The target is the plasmid maintenance system killer protein from Enterobacteriaceae.

Target sequence: MIKSFKSKKLKQFSKGDTSKVAQAHKKKIEIILNALDTATSILDLDLPGLDLHSYAEFTPVRWSLKVSANYRIFFEWDGANVNNVDYDDPH

Starting nanobody, numbered sequentially along its chain: QVQLQESGGGSVQAGGSLRLSCVASGSISSMLEVDWYRQAPGKQRELVAGIKLRGTTFYGDFVKGRFTISRDNAKNTVYLQMDSLKPEDTAVYYCAALVIVPGGKVKQYWGHGTQVTVSS

Computed backbone of the complex, before any changes:
């Protein structure tokens, strides 16, 4: 379950206001946010096409899932829930 | 309460081979990714190889096919087969693992390192 957002755009998206994100990304963002909200283990996020990636240099470990070539959704996993969901272009 | 222990280091002549092992012990549900790093005196730590839970592997550019990483999930063990060793491979080799611990959290652990010395 998603417990918090860092991204205002994604928080608004989760409430039904998708106007702050590019049209081309809306379907993928919806899929990712639903996966994040329903996950009961970090392994549930290791899905084909989402490219689950870890950033172990952060405390707690930071994770990401691929939206597009240029955009990823970032989050933290606390053992049961997803926190600090963020939206960024790693470029 | 997770510990990683490297073994298999030592001294060999150039062109020789070594097999490193990293054994994980303690309260472990699963190892998501295990990586080997190395560090020579005065240099930054660099990635040698990594292996993900589903078996995808990756290597540092300097490896050039000389090393092979593998894992045995039943033994919580990861191996690094190092062939065609060069003096430039002389370093302390560390394993690092991302581990699911009881309660479902993910943590990174590091081993203490094993010395590899390659003589001309």
């Amino acid at each position: 379950m998603i417990k918090s957002f860092k991204s205002k755009k994604l928080k608004q998206f989760s409430k039904g206001d998708t106007s702050k994100v590019a049209q081309a990304h809306k379907k993928k963002i919806e899929i990712i946010l639903n996966a994040l909200d329903t996950a009961t283990s970090i392994l549930d996020l290791d899905l084909p096409g989402l490219d689950l990636h870890s950033y172990a240099e952060f405390t707690p470990v930071r994770w990401s899932l691929k939206v597009s070539a240029n955009y990823r959704i970032f989050f933290e996993w606390d053992g049961a829930n997803v926190n600090n969901v963020d939206y960024d272009d790693p470029h | 309460q997770v510990q990683l222990q490297e073994s298999g280091g030592g001294s060999v002549q150039a062109g020789g081979s070594l097999r490193l092992s990293c054994v994980a012990s303690g309260s472990i549900s699963s190892m998501l990714e295990v990586d080997w790093y190395r560090q020579a005196p005065g240099k930054q730590r660099e990635l040698v190889a990594g292996i993900k839970l589903r078996g995808t592997t990756f290597y540092g550019d300097f490896v050039k096919g000389r090393f092979t990483i593998s894992r045995d999930n039943a033994k919580n063990t990861v191996y690094l087969q190092m062939d065609s060793l060069k003096p430039e491979d002389t370093a302390v080799y560390y394993c690092a693992a991302l581990v699911i611990v009881p309660g479902g959290k993910v943590k990174q652990y590091w081993g203490h390192g094993t010395q590899v010395t390659v003589s001309s």

All structures and binding outcomes described here are computational predictions, not measurements.

## Variant 1: position 54

Swapping Arg54 to Phe in the binder's CDR2 is predicted to be very harmful. In the starting design, which serves as the first parent, arginine forms a salt bridge with target Asp46. Phenylalanine has no charge to offer that carboxylate, which may be why no reliable complex is modelled.

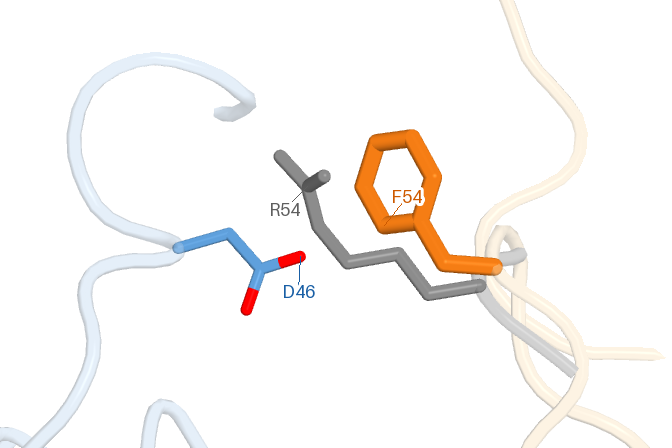
Arg54 to Phe near target Asp46, overlaid on the parent's pose, with the old side chain gray, the new one orange and target residues blue. Each close-up shows one of several predicted models, with close polar atoms joined by dashes; some don't hold up in repeat predictions, and the text doesn't count them.

## Variant 2: position 98

Leu98 to Ile, in CDR3, is expected to reduce affinity sharply. The leucine only grazes target Ser54, Ala56 and Val61, yet its isomer leaves the binding mode uncertain. Such light contacts do not explain the loss, though branching nearer the backbone might disturb the loop.

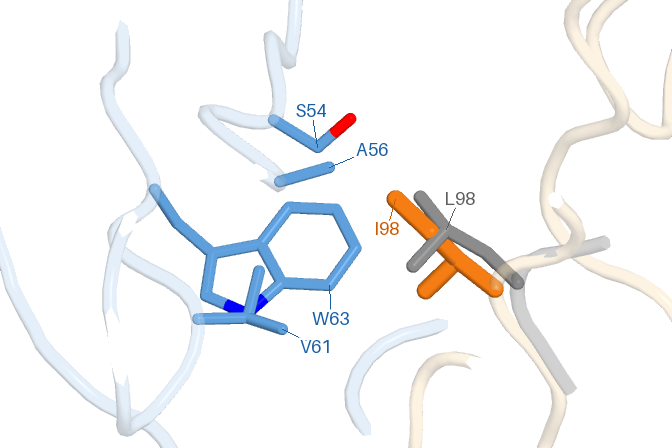
Leu98 to Ile beside target Ser54, Ala56, Val61 and Trp63.

## Variant 3: position 104

The CDR3 swap Gly104 to Tyr is predicted to be strongly harmful. Glycine makes a backbone hydrogen bond to target Trp77, whereas the tyrosine variant has no dependable placement. A large ring may not fit where the loop runs so close to the target.

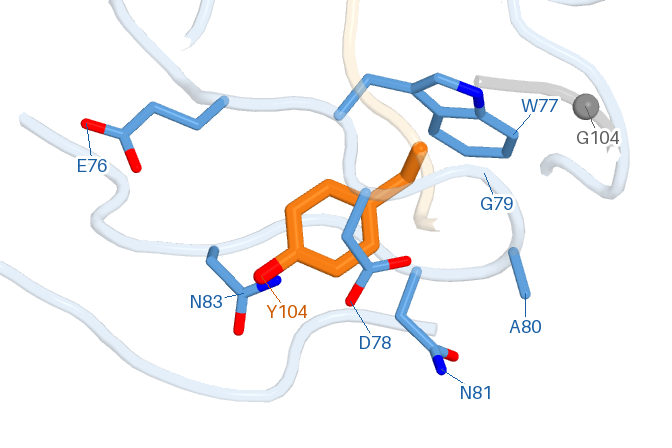
Gly104 to Tyr, overlaid on the parent's pose, near target Trp77, Asp78 and Gly79.

## Variant 4: position 106

With Val106 to Ile in CDR3, affinity is expected to fall steeply. Valine rests against target Ile42 and Trp63, a hydrophobic pair. Isoleucine is similarly nonpolar but yields no convincing complex, suggesting little room for an extra carbon.

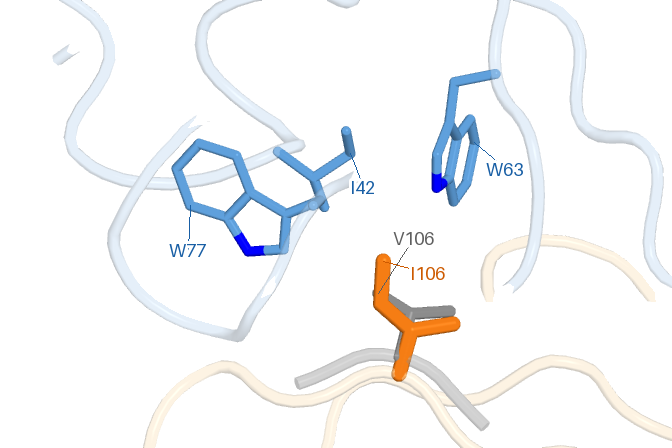
Val106 to Ile beside target Ile42, Trp63 and Trp77.

## Variant 5: position 104

Gly104 to Asn is predicted to be helpful. The backbone hydrogen bond to target Trp77 survives, and asparagine adds a hydrogen bond to the backbone of target Thr40 while lying against Gly79. A compact amide seems suited to these target loops, reaching polar backbone atoms without tyrosine's bulk. This variant becomes the parent.

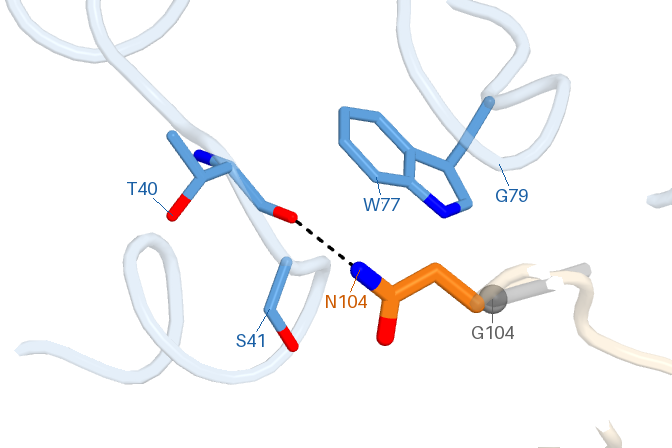
Gly104 to Asn among target Thr40, Ser41, Trp77 and Gly79.

## Variant 6: positions 52 and 106

Together, Lys52 to Val in CDR2 and Val106 to Trp in CDR3 are expected to reduce affinity greatly. In the parent, the lysine brushes target Asp51, Leu52 and His53, and the valine sits on target Ile42 and Trp63. The variant cannot be placed with confidence. Crowding by tryptophan would agree with the isoleucine result, but the swaps cannot be separated.

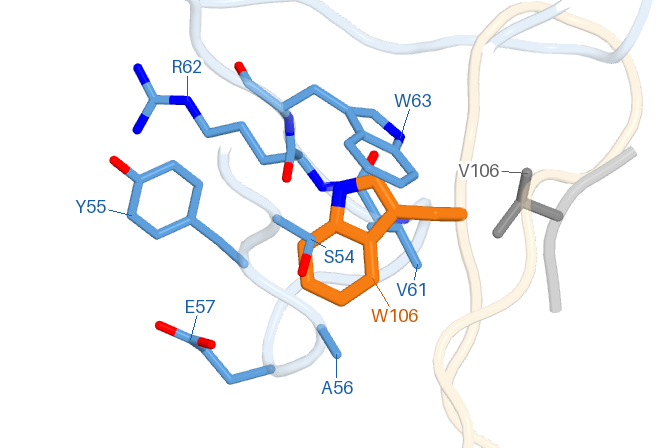
Val106 to Trp, overlaid on the parent's pose, near target Tyr55, Val61 and Trp63.

## Variant 7: position 108

Gln108 to Asn, in CDR3, is predicted to be harmless, with no clear gain. Both amides make only marginal contact with target Ala56, so shortening the side chain appears to change little. The parent keeps glutamine.

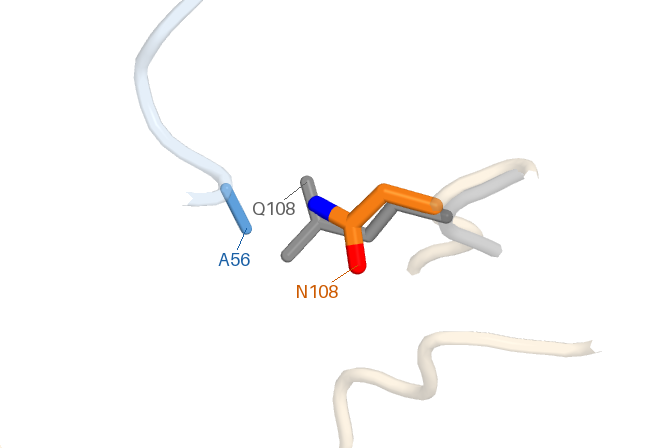
Gln108 to Asn beside target Ala56.

## Variant 8: positions 32 and 58

Combining Leu32 to Tyr in CDR1 with Phe58 to Tyr in CDR2 is expected to enhance affinity. Leu32 contacts target Ile42, Leu43 and Trp63; its replacement keeps Leu43 and Trp63 and trades Ile42 for Leu52. Binder Leu53 also settles against target Leu43. Neither ring at position 58 touches the target consistently. An aromatic face on the hydrophobic patch is a plausible source of the gain, although neither swap is tested alone. Both are carried forward.

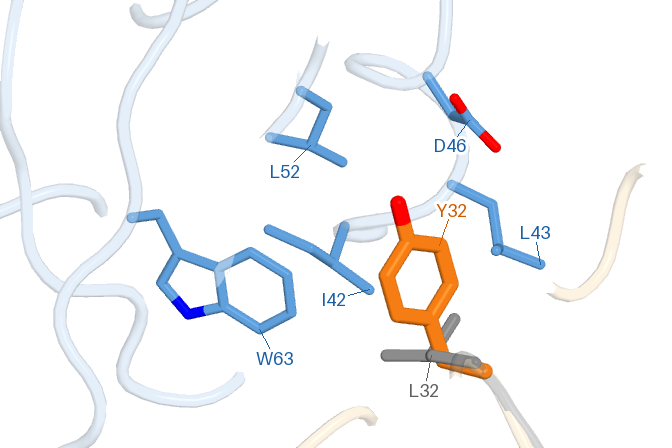
Leu32 to Tyr among target Ile42, Leu43, Asp46, Leu52 and Trp63.

## Variant 9: positions 34 and 108

Val34 to Met in CDR1, paired with Gln108 to Val, is predicted to be helpful. Position 34 has no lasting target contact before or after, while Val108 packs against target Ala56, a nonpolar partner that glutamine only skims.

The pose also shifts. Binder Tyr32 gains a hydrogen bond to target Asp46, and framework Tyr37 now leans on target Ala56 and hydrogen-bonds to its backbone. In exchange, binder Tyr32, Leu53 and Arg54 lose their packing against target Leu52, Leu43 and Asp46, respectively. The benefit may come from this rearrangement and cannot be assigned to either swap. Both enter the parent.

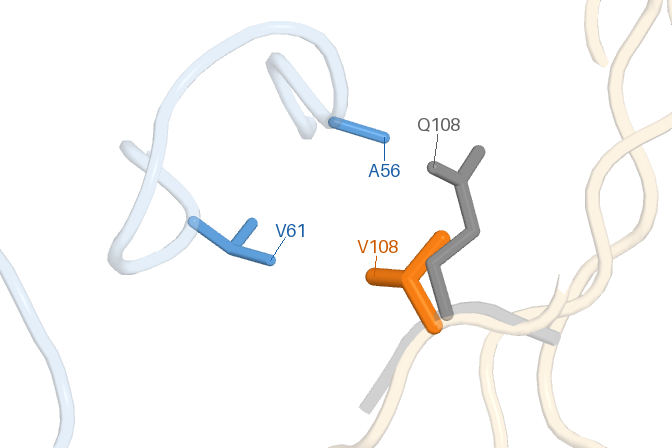
Gln108 to Val beside target Ala56 and Val61.

## Variant 10: positions 32 and 100

A reduction in affinity is expected from Tyr32 to His together with Ile100 to Phe in CDR3. Tyrosine covers target Leu43, Asp46 and Trp63 and hydrogen-bonds to Asp46, whereas the smaller histidine merely grazes Leu43 and Trp63. Phe100 retains isoleucine's contacts with target Ile42 and Leu43, but binder Val106 comes away from Ile42. Thinner coverage of the hydrophobic patch may account for the decline.

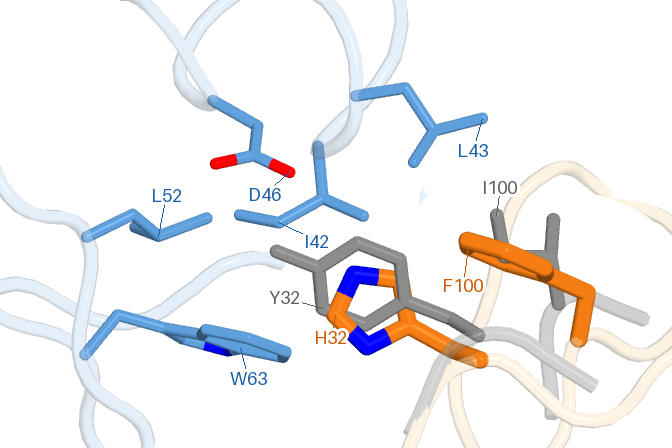
Tyr32 to His and Ile100 to Phe near target Ile42, Leu43, Asp46 and Trp63.

## Variant 11: positions 52 and 58

Lys52 to Asp with Tyr58 to Phe is predicted to be severely harmful. In the parent's shifted pose, Lys52 forms a salt bridge with target Asp46 and a hydrogen bond to the backbone of target Leu52. Tyr58 now lies on target His53 and hydrogen-bonds to target Ser54. The swaps put a negative charge near Asp46 and remove the tyrosine hydroxyl; either could contribute to the absence of a credible complex.

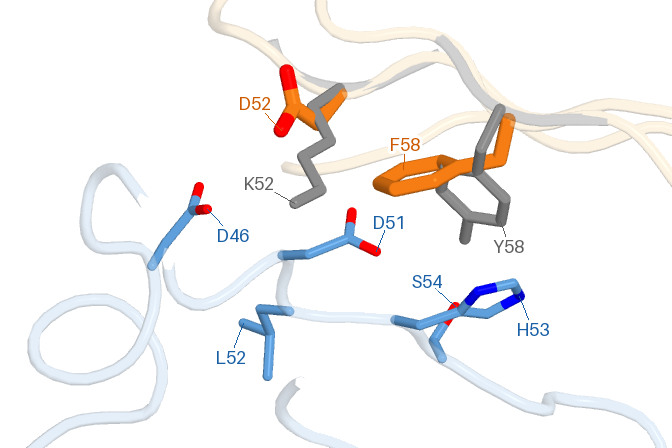
Tyr58 to Phe and Lys52 to Asp, overlaid on the parent's pose, near target Asp46, Leu52, His53 and Ser54.

## Variant 12: positions 100 and 103

The CDR3 swaps Ile100 to Arg and Gly103 to Leu are jointly expected to reduce affinity. Arginine keeps contact with target Leu43 but gives up Ile42, and leucine, like glycine, hardly reaches target Gly79. Lost packing or reduced loop flexibility could be responsible.

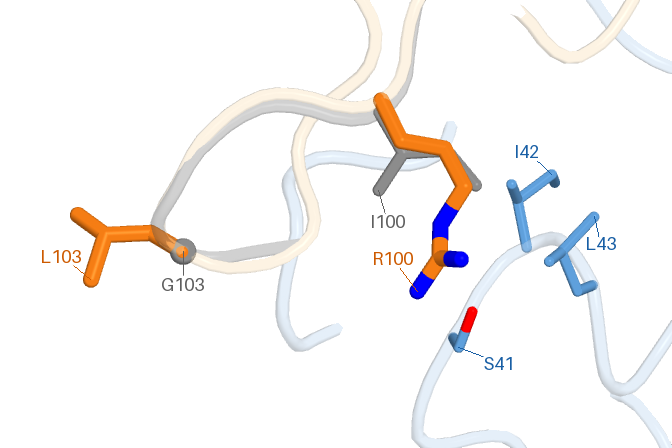
Ile100 to Arg and Gly103 to Leu, with target Ser41, Ile42 and Leu43.

## Variant 13: position 52

On its own, Lys52 to Glu is predicted to be highly harmful, and no trustworthy pose emerges. Glutamate can neither pair with target Asp46 nor donate lysine's hydrogen bond to the backbone of target Leu52. Repulsion between the carboxylates probably adds to the cost.

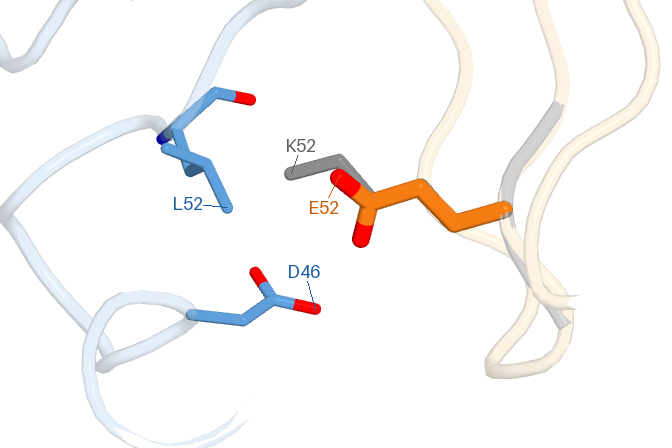
Lys52 to Glu, overlaid on the parent's pose, near target Asp46 and Leu52.

## Variant 14: positions 100 and 108

Ile100 to Asn plus Val108 to Ser is expected to reduce affinity by a wide margin. Neither polar replacement holds a contact, so packing against target Ile42, Leu43 and Ala56 disappears at these positions. The binder moves, and its Tyr32, Tyr37 and Val106 lose packing against target Asp46, Glu57 and Ile42, respectively. Removing both nonpolar supports at once appears to loosen the wider interface.

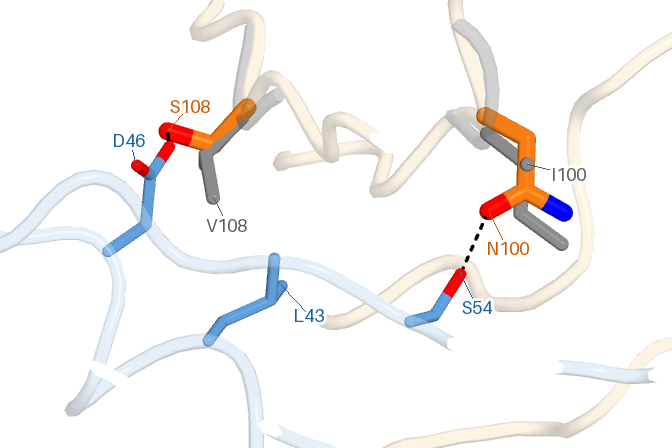
Val108 to Ser and Ile100 to Asn, with the parent overlaid on the new pose, and target Leu43, Asp46 and Ser54.

## Variant 15: positions 104 and 106

Large harm is predicted for Asn104 to Thr combined with Val106 to Phe. Threonine keeps the backbone hydrogen bond to target Trp77, touches Ser41 and bonds to the Gly79 backbone, but lacks asparagine's bond to Thr40. Phe106 still meets target Ile42 and Trp63. Binder Lys105 gains contact with target Asp78 and Gly79, while binder Ile100 leaves Ile42. The larger ring may displace the loop, though the contacts alone do not explain so great a loss.

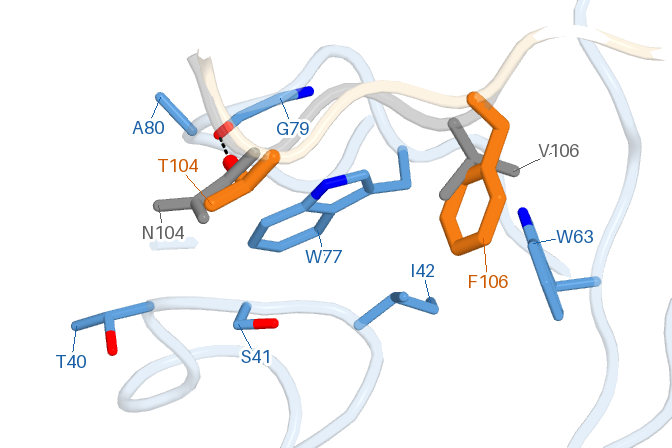
Asn104 to Thr and Val106 to Phe near target Thr40, Ile42, Trp63, Trp77 and Gly79.

## Variant 16: position 58

Tyr58 to Arg is expected to enhance affinity. Arginine preserves the packing against target His53 and the hydrogen bond to target Ser54, and additionally bonds to that serine's backbone. Its long, flexible side chain, rich in hydrogen-bond donors, seems well matched to this target strand. The variant becomes the parent.

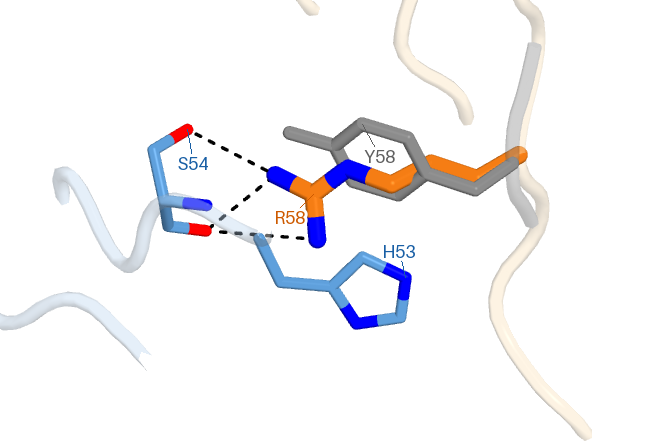
Tyr58 to Arg beside target His53 and Ser54.

## Variant 17: position 100

The swap Ile100 to Leu is predicted to be harmless, leaving the design about level with the parent. Leucine stays on target Leu43 but not Ile42, suggesting that this Ile42 contact is dispensable. Isoleucine is retained.

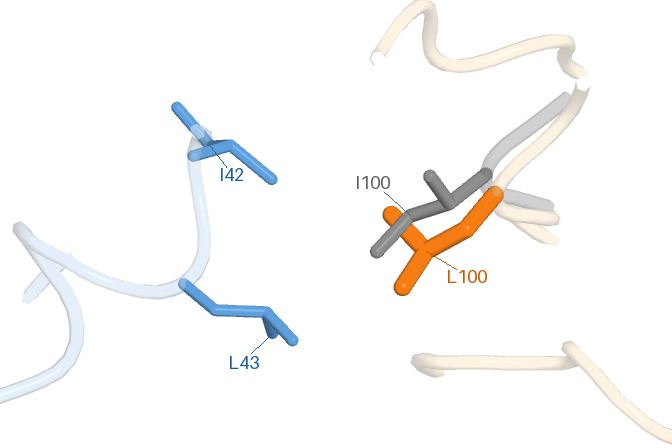
Ile100 to Leu beside target Ile42 and Leu43.

## Variant 18: position 52

Lys52 to Asp, now alone, is expected to reduce affinity drastically. With no partner for target Asp46 or the Leu52 backbone at this position, the modelled complex is again unreliable. As with glutamate, charge reversal is the likely cause, and this swap could by itself account for variant 11.

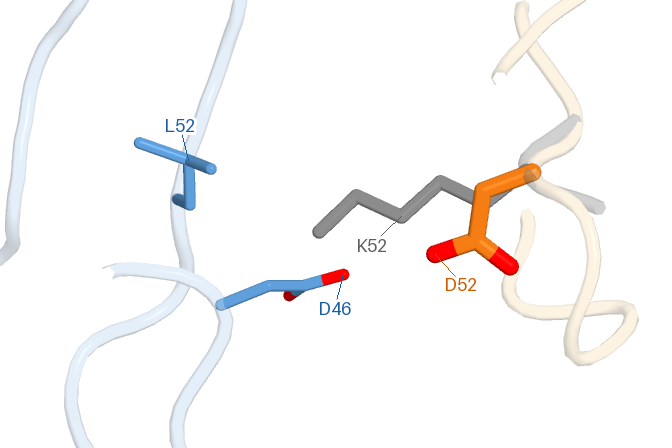
Lys52 to Asp, overlaid on the parent's pose, near target Asp46 and Leu52.

## Variant 19: positions 32 and 100

Tyr32 to Phe with Ile100 to Glu is predicted to be harmless but no better than the parent. Phenylalanine gives up the hydrogen bond and packing with target Asp46, keeps Leu43 and Trp63, and picks up Ile42. Glutamate leaves target Ile42 and Leu43 to hydrogen-bond with Ser41. The new contacts may offset the lost ones, so position 100 need not always be hydrophobic. Neither swap is kept.

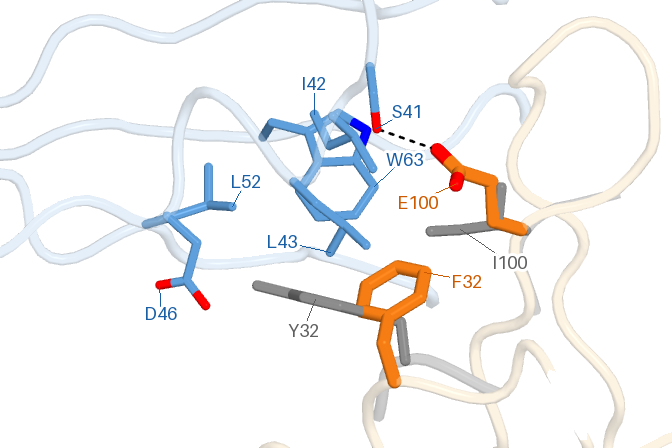
Tyr32 to Phe and Ile100 to Glu near target Ser41, Ile42, Leu43, Asp46 and Trp63.

## Resulting design

Variant 16 is the best overall, with a confidently modelled interface and far better predicted binding than the start. It carries Leu32 to Tyr, Val34 to Met, Phe58 to Arg, Gly104 to Asn and Gln108 to Val.

Final sequence: QVQLQESGGGSVQAGGSLRLSCVASGSISSMYEMDWYRQAPGKQRELVAGIKLRGTTRYGDFVKGRFTISRDNAKNTVYLQMDSLKPEDTAVYYCAALVIVPGNKVKVYWGHGTQVTVSS

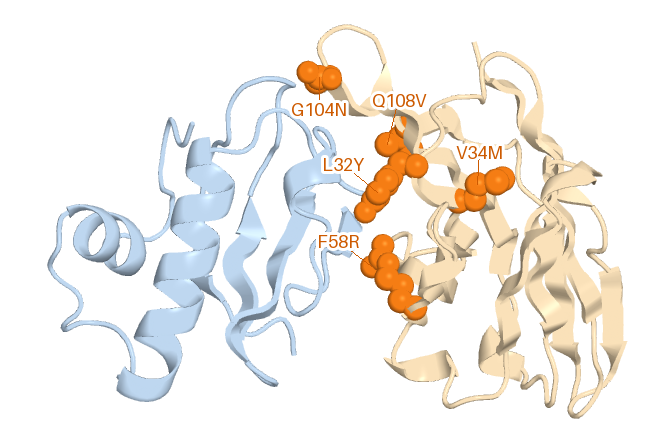
The final complex, with the target pale blue, the binder pale orange and side chains that differ from the start as orange spheres.

## What the predictions favor

The predictions favor nonpolar coverage of target Ile42, Leu43 and Trp63, supplied by a tyrosine or phenylalanine ring at binder position 32, valine at 106 and leucine at 98. Position 100 accepts isoleucine or leucine, and glutamate when paired with Phe32. Target Ala56 is covered by binder Val108 and framework Tyr37 and Trp110.

Around this core, the favored polar partners are binder Lys52 for target Asp46, Arg58 for target His53 and Ser54, and the compact Asn104 for the target loops bearing Thr40, Trp77 and Gly79.

The predictions argue against acids at binder position 52, anything larger than valine at 106, isoleucine at 98, a bulky ring at 104, and small polar residues at 100 and 108 together. They also disfavor phenylalanine at 54, at least in the starting pose, where arginine pairs with target Asp46.